Notebook: a three-helix minibinder against a Bordetella SCO family protein

The target is an SCO family protein from Bordetella, possibly one domain of the full protein. Proteins of this family are best known for helping deliver copper to cytochrome c oxidase.

Target sequence: MNGTDGQAHTLADFKGKVVMVFFGFTQCPDVCPTALTRAVEVKQKLGERGKNLQVLFVTVDPERDTPEVLSAYVTAFDPSFIGLYGSPDQTRATAKEYKVYYSKIPTGSSYTMDHTALSYVYDAEGKLRVALRHNQPIDDFVNDIGAIMDLHG

The binder is a 93-residue minibinder, and the work begins from this design.

Starting design: HHRREEREDEEEIKELIKWLMKQIKKLIKKLKKALKNSNPEERIRYEIMLKILKRLEDIVKKMKKSKGGNKKKNKEILRVLIVIVIQMFQTLI

Structure prediction before any mutation:
Amino acid sequence: MNGTDGQAHTLADFKGKVVMVFFGFTQCPDVCPTALTRAVEVKQKLGERGKNLQVLFVTVDPERDTPEVLSAYVTAFDPSFIGLYGSPDQTRATAKEYKVYYSKIPTGSSYTMDHTALSYVYDAEGKLRVALRHNQPIDDFVNDIGAIMDLHG
Amino acid sequence: HHRREEREDEEEIKELIKWLMKQIKKLIKKLKKALKNSNPEERIRYEIMLKILKRLEDIVKKMKKSKGGNKKKNKEILRVLIVIVIQMFQTLI
């Protein structure tokens, strides 16, 4: 998948950091901005350790989430956030690998997306440790991510 | 023909920027009022929303000052920023 930072990425690129991955799209009215705002809140509550949390936003709507649009979107929340994008086929392959569902839902002359609303947290070795719902208490995120960071010191 | 389309797009972008700046400032005012009576958890959330809004304000200000940029791309970016702003209004209501 291509990154809004100008580089292609795999999870291996982020070894040494705890990584939180969220699948969404920029025209999502509620869930996606909520998830990203909560990610900012988690980073702040972790204090200096929050610098070791990398947030990745993978678009499931690459046809509308062009690189420039996706970049403006994720960096509005935090300048360290990276948007990941690819062709529709690359997006389907990535979603299948992560067992993430999405589909287009018509809204008259346009569409919205239905998608799995989980934040996937990988440890500093790239192992999936937890999947958190966007509407869980913020302390669940902070406690779980903090514990994962404690594994490596 | 192309020049007329560029002028119309430029004027639409100016109006979108003007409208969006007004909404951002309105939200900032609402959040500052909400902070006065907030509990510690709400305070953290509202402070983060203010930080995001100030980034949005900076992005929009840079677009206003930019000349001869990609107008179609700027219009698409503005639409995405509007989604964020509308979601924040709904959160505070």
């Amino acid at each position: 998948m291509n990154g809004t930072d100008g580089q292609a990425h795999t999870l291996a690129d982020f070894k040494g950091k705890v990584v939180m991955v969220f699948f969404g799209f920029t025209q999502c009215p509620d869930v996606c901005p909520t998830a990203l705002t909560r990610a900012v809140e988690v980073k702040q509550k972790l204090g200096e350790r929050g610098k070791n949390l990398q947030v990745l936003f993978v678009t499931v709507d690459p046809e509308r989430d062009t690189p420039e649009v996706l970049s403006a979107y994720v960096t509005a929340f935090d300048p360290s956030f990276i948007g990941l994008y690819g062709s529709p086929d690359q997006t389907r392959a990535t979603a299948k690998e992560y067992k993430v569902y999405y589909s287009k839902i018509p809204t008259g002359s346009s569409y919205t997306m239905d998608h799995t609303a989980l934040s996937y947290v990988y440890d500093a070795e790239g192992k999936l440790r937890v999947a958190l719902r966007h509407n869980q208490p913020i302390d669940d995120f902070v406690n779980d991510i903090g514990a994962i960071m404690d594994l490596h010191g | 023909h192309h020049r007329r389309e560029e002028r119309e797009d430029e004027e639409e972008i100016k109006e979108l920027i003007k409208w969006l700046m007004k909404q951002i400032k309105k939200l900032i005012k609402k959040l500052k009022k909400a902070l006065k009576n907030s509990n510690p958890e709400e305070r953290i959330r509202y402070e983060i929303m203010l930080k995001i809004l100030k980034r949005l304000e900076d992005i929009v200000k840079k677009m206003k000052k930019s000349k001869g940029g990609n107008k179609k791309k700027n219009k698409e970016i503005l639409r995405v920023l509007i989604v964020i702003v509308i979601q924040m209004f709904q959160t505070l209501i």

Nothing here is measured in a lab: the structures are modelled, and each effect is called from how a structure prediction model scores the interface.

In the starting model, the binder lays its second and third helices against the target. On helix 2, the binder's I44 and I48 lie along a target helix, near V40, E41, Q44 and K45. Further along, I52 sits against the target's T37 and F77, R55 against A76 and P79, and I59 against A76. On helix 3, K73 pairs its positive charge with the target's E68. I77, V80 and I84 then form a greasy stripe over V69, A72, Y73 and F77, with V80 also reaching T26. Near the end of that helix, Q87 rests on P33. Each round below changes one or more binder residues in the best design so far.

1. The first change is R55F, in helix 2. In the starting design, R55 lies against the target's A76 and P79. The R55F variant is predicted to bind the target much worse, so the starting design remains the best so far. The model no longer places the binder with confidence, so there are no new contacts to read. Phenylalanine is large enough to fill space but has no positive charge and cannot hydrogen-bond through its side chain, which is probably what this spot misses.

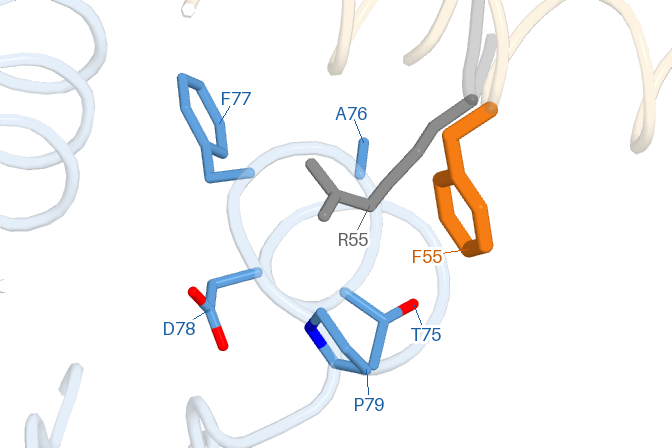
Close-up of R55F, with the target's T75, A76, F77, D78 and P79. Dashes in these pictures mark polar contacts in a single prediction; some don't hold up in repeat predictions, and the text doesn't count them.

2. This round makes the change I52N, one helical turn before R55. The old isoleucine sits against the target's T37 and F77, a mostly greasy contact. In the I52N variant, the interaction with the target is predicted to be greatly weakened, and the starting design stays in place. Again the modelled pose is too uncertain to give contacts. Asparagine is smaller and polar, so it likely makes a poor partner for the aromatic ring of F77.

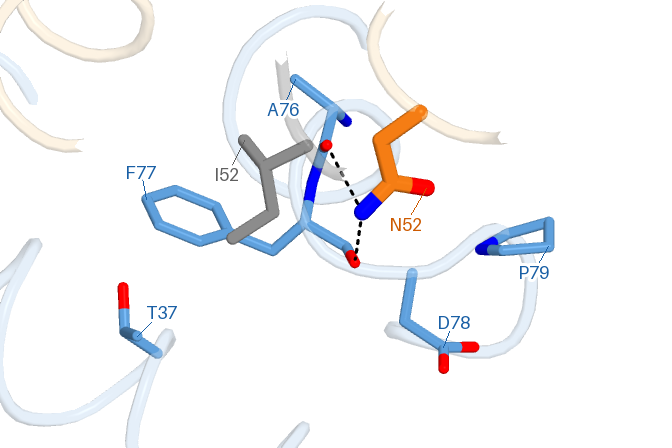
Close-up of I52N, with the target's T37, A76, F77, D78 and P79.

3. Now helix 3, with the change E76A. The binder's E76 sits at the rim of the contact, only lightly touching the target's T66 and V69. Where E76A is made, this binder's predicted affinity climbs, a plain gain, and the change is carried forward. The new alanine keeps just a light touch on V69. Two helix 2 contacts drop out of the model, I52 with T37 and I59 with A76, so the gain doesn't come from a longer list of contacts. One likely reason is that a charged side chain no longer sits beside greasy V69.

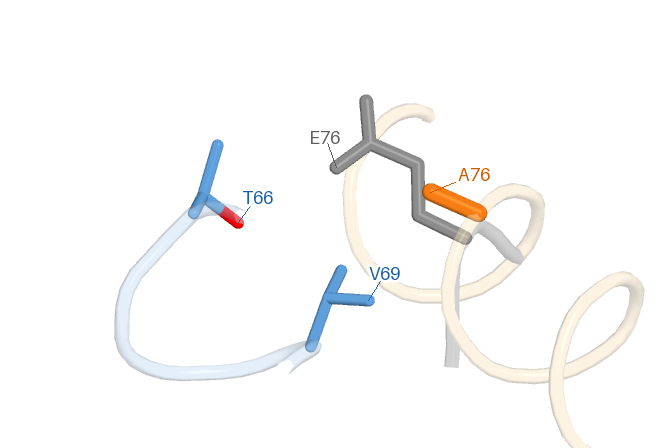
Close-up of E76A, with the target's T66 and V69.

4. Three changes arrive together: R55M, A76I and Q87A. In the best design so far, R55 lies on the target's A76 and hydrogen-bonds to the backbone of F77. A76 lightly touches V69, and Q87 rests on P33 with a hydrogen bond to T34. The R55M, A76I, Q87A variant is predicted to bind the target far worse, and none of the three is kept. The model gives no dependable placement, and the round can't say which change does the damage. Methionine does lack arginine's charge, as phenylalanine did in round 1, and alanine can't replace glutamine's side-chain hydrogen bond.

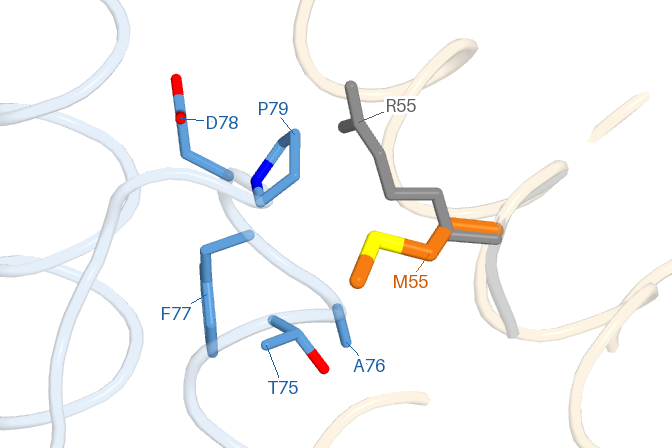
Close-up of R55M, the variant laid onto the earlier design's pose, with the target's T75, A76, F77, D78 and P79.

5. Here Q87 changes alone, as Q87W. The glutamine sits near the end of helix 3, against the target's P33 and hydrogen-bonded to T34. In the Q87W variant, the interaction with the target is predicted to be strengthened by a large margin, and W87 joins the best design so far. The tryptophan keeps P33 and the hydrogen bond to T34, and adds contacts with D30 and T37. Its broad aromatic side chain probably covers more of this patch while still offering a polar group.

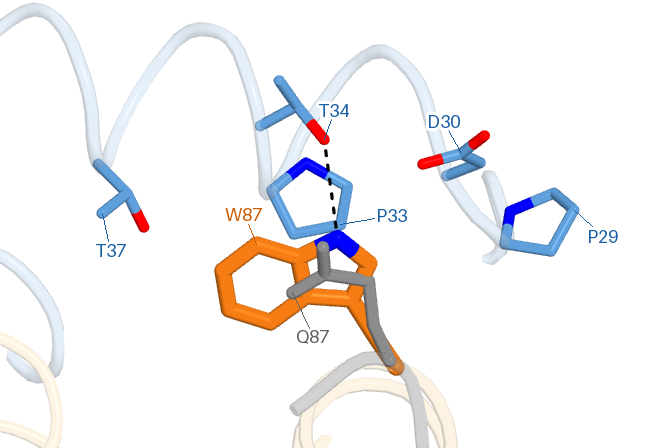
Close-up of Q87W, with the target's P29, D30, P33, T34 and T37.

6. The next set is E41D, I77V and W87Y. The binder's E41 sits near the target's own E41, an unfavorable pairing of like charges. I77 lies on V69 and A72, and W87 covers D30, P33, T34 and T37. Where E41D, I77V and W87Y are made together, this binder's predicted affinity slips, and the earlier residues stay. D41 now lightly touches the target's K45, V77 keeps V69 but loses A72, and Y87 keeps its hydrogen bond to T34 but loses T37. The binder's V83 also lets go of Q27. Smaller side chains at 77 and 87 may cover less of the target, but the three effects can't be separated.

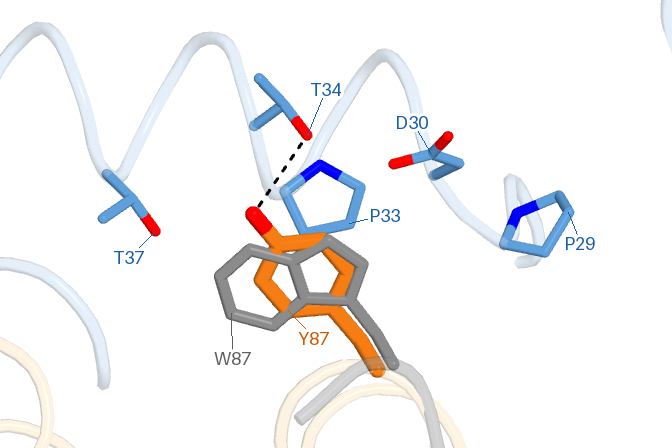
Close-up of W87Y, with the target's P29, D30, P33, T34 and T37.

7. This round combines I44E, K73G and I84L. I44 makes light contact with the target's E41, Q44 and K45, K73 lies along E68, and I84 sits between Y73 and F77. The I44E, K73G, I84L variant is predicted to bind the target worse, so all three are set aside. E44 does form a salt bridge with K45, and L84 keeps both aromatic neighbors and adds P33. G73, with no side chain to offer, only grazes E68. Losing the lysine's positive charge there may outweigh what the other two gain, though the round doesn't isolate it.

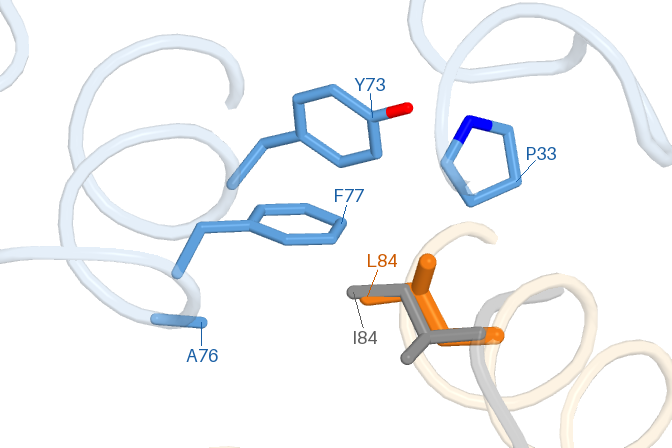
Close-up of I84L, with the target's P33, Y73, A76 and F77.

8. R45A, R79K and V80Y go in together. R45 has no lasting contact with the target, R79 lightly touches Q27, and V80 sits against T26 and Y73. In the R45A, R79K, V80Y variant, the interaction with the target is predicted to be much weaker, and the best design so far is unchanged. Yet the model shows more contacts: Y80 reaches T26, V69, A72 and Y73 and hydrogen-bonds to the backbone of A72 and Y73, while K79 settles on Q27. A76 and V83 gain contacts too, and only I77 loses one, with V69. The contacts don't explain this result.

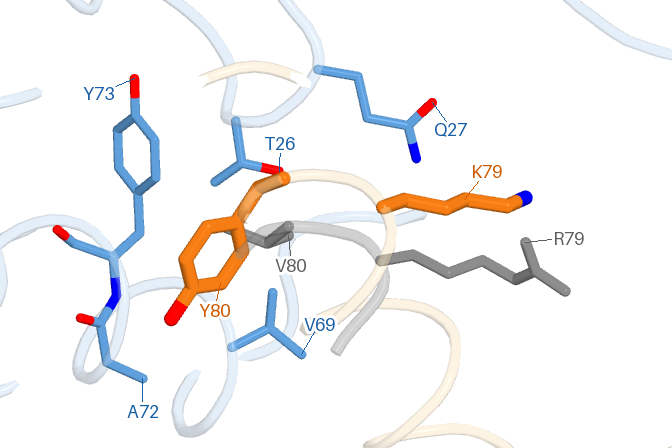
Close-up of V80Y and R79K, with the target's T26, Q27, V69, A72 and Y73.

9. A single change near the binder's tail, Q90R. The glutamine makes only slight contact with the target's P29. Where Q90R is made, this binder's predicted affinity is preserved, and with nothing gained, Q90 stays. The arginine makes the same slight contact with P29. A residue this loosely engaged probably has little influence, whatever its charge.

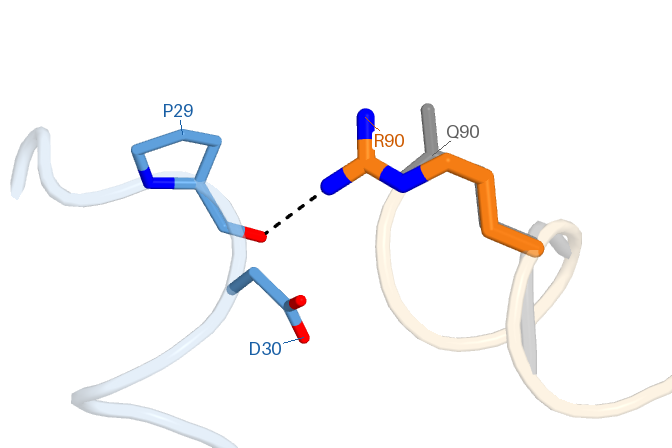
Close-up of Q90R, with the target's P29 and D30.

10. E41R, K51R and K73F are tried as a set. The binder's E41 is again near the target's like-charged E41, K51 lightly touches Q44, and K73 lies along E68. The E41R, K51R, K73F variant is predicted to bind the target worse, and the set is dropped. On paper there are gains: R41 forms a salt bridge with D139, R51 hydrogen-bonds to Q44, and F73 touches both E68 and V69. Against that, I48 loses Q44, and phenylalanine can't balance the charge of E68, which may be part of the cost.

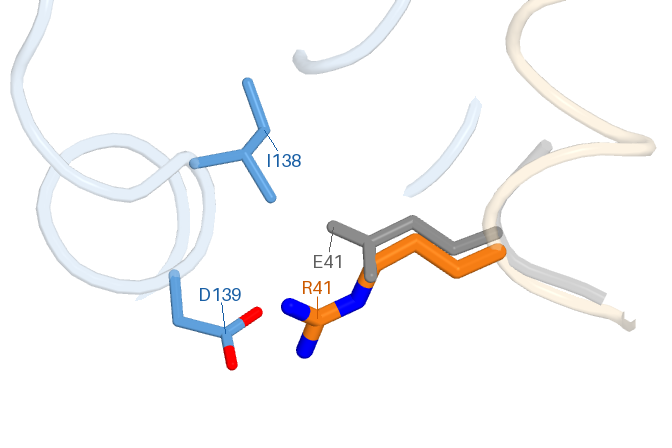
Close-up of E41R, with the target's I138 and D139.

11. I44V is tested alone. The isoleucine makes light contact with the target's E41, Q44 and K45. In the I44V variant, the interaction with the target is predicted to be preserved, so I44 remains in the best design so far. The valine sits more firmly on E41 but no longer reaches Q44 or K45. One small greasy side chain replaces another, so a near-even result is reasonable.

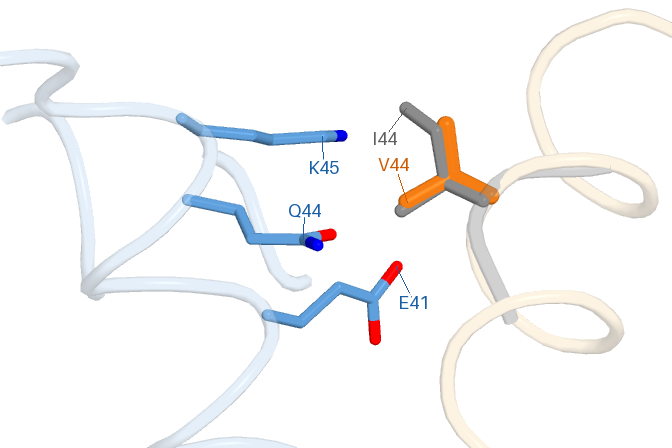
Close-up of I44V, with the target's E41, Q44 and K45.

12. Three changes again: I44M, M49F and I93Q. I44 has the same light contacts as before, while M49 and the tail residue I93 have no lasting contact with the target. Where I44M, M49F and I93Q are made, this binder's predicted affinity climbs, a plain gain, and all three are carried forward. M44 now lies firmly along E41, Q44 and K45, F49 settles on T37, and Q93 still touches nothing. The longer methionine and the aromatic ring likely add greasy coverage, but the gain belongs to the set.

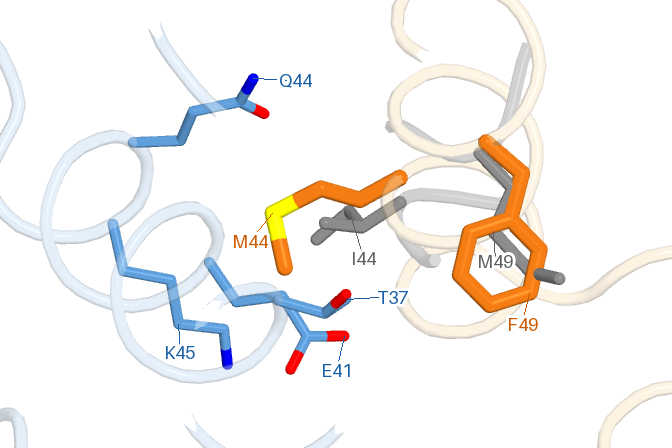
Close-up of I44M and M49F, with the target's T37, E41, Q44 and K45.

13. Q90R returns, now in the updated design, where Q90 has no lasting contact with the target. The Q90R variant is predicted to bind about as well as before, no better and no worse, and Q90 stays. R90 lightly touches P29, too slight a contact, it seems, to matter.

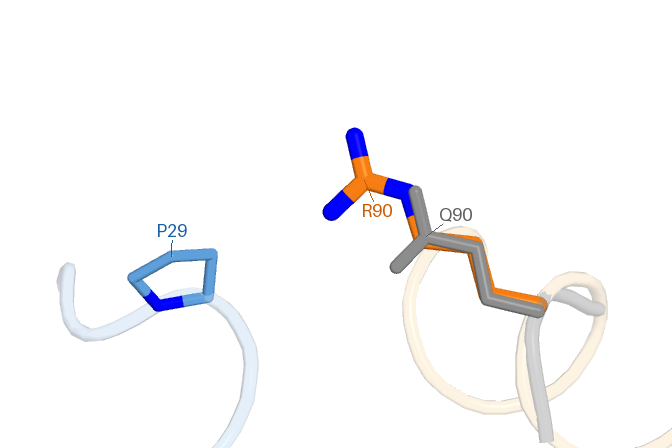
Close-up of Q90R, with the target's P29.

14. K51N is made alone in helix 2, where the lysine only lightly touches the target's Q44. In the K51N variant, the interaction with the target is predicted to be preserved, and K51 is kept. The shorter asparagine loses even that light touch, which suggests the lysine was adding little.

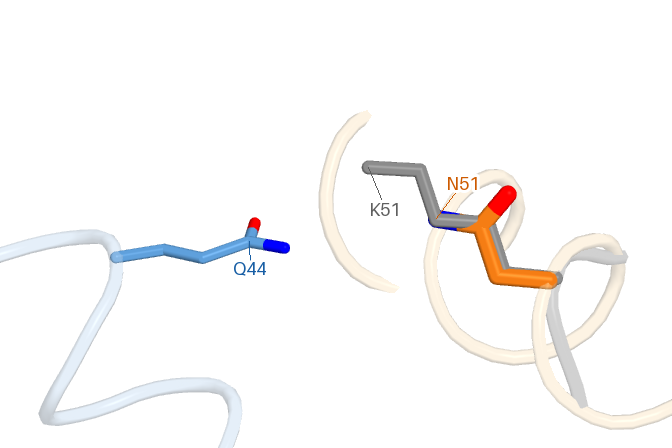
Close-up of K51N, with the target's Q44.

15. This round joins K51L, I59V and K73R. K51 lightly touches Q44, I59 lightly touches A72, and K73 lies along E68. Where K51L, I59V and K73R are made, this binder's predicted affinity is preserved, and the best design so far stands. L51 and V59 have no lasting contact, while R73 holds its place on E68. Arginine keeps lysine's positive charge, which probably helps it stand in there.

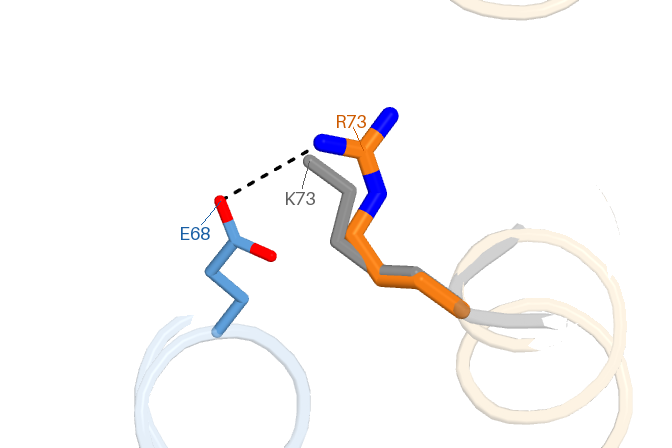
Close-up of K73R, with the target's E68.

The overall best is therefore the design from round 12, which carries E76A, Q87W, I44M, M49F and I93Q. It is predicted to bind far better than the starting design, and its modelled interface is confident.

Final design: HHRREEREDEEEIKELIKWLMKQIKKLIKKLKKALKNSNPEERMRYEIFLKILKRLEDIVKKMKKSKGGNKKKNKAILRVLIVIVIWMFQTLQ

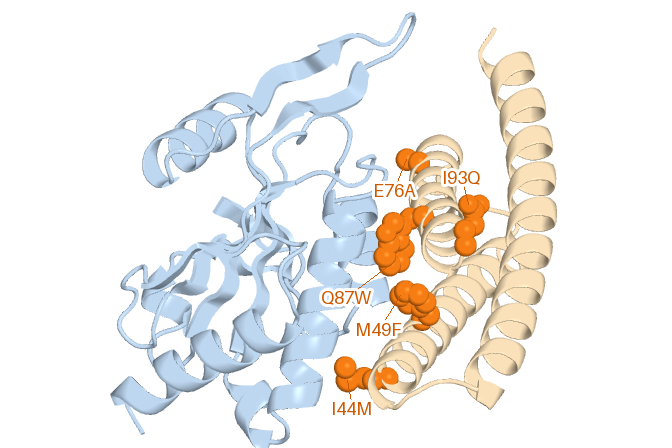
The whole final complex, with the target in pale blue, the binder in pale orange, and the side chains that differ from the start shown as orange spheres.

What this target seems to want is a greasy stripe across two helices, with a few polar or charged contacts at chosen points. In the middle of helix 2, the predictions favor a greasy residue at 52, facing the target's F77, and arginine at 55, against A76 and the backbone of F77. Asparagine at 52 and phenylalanine at 55 are each predicted to be very costly alone, and methionine at 55 appears in another costly set.

Near the end of helix 3, the clearest single gain is tryptophan at 87, covering D30, P33, T34 and T37. Glutamine there is predicted to be weaker. Tyrosine and alanine appear only in sets that do worse, so their own costs are uncertain.

At 76, small, uncharged alanine is favored over glutamate beside V69; isoleucine was tried only in a losing set. At 73, a positive charge facing the target's E68 looks sensible: arginine appears in a set that holds steady, glycine and phenylalanine in sets that lose. At 77, 80 and 84, the best design keeps isoleucine, valine and isoleucine, and no change there has been tested alone.

Where helix 2 meets the target's E41, Q44 and K45, methionine at 44 and phenylalanine at 49 are favored as part of a set. Valine at 44 changes little, and glutamate there comes with a loss despite its salt bridge. The binder's E41 has a mixed setting, close to both K45 and D139 of the target, and neither aspartate nor arginine has come with a gain. Positions 51 and 90 seem tolerant and offer little to build on.

The predictions advise against putting a polar residue at 52, giving up the arginine at 55, or trusting a longer list of contacts by itself, since rounds 8 and 10 add contacts and still lose ground.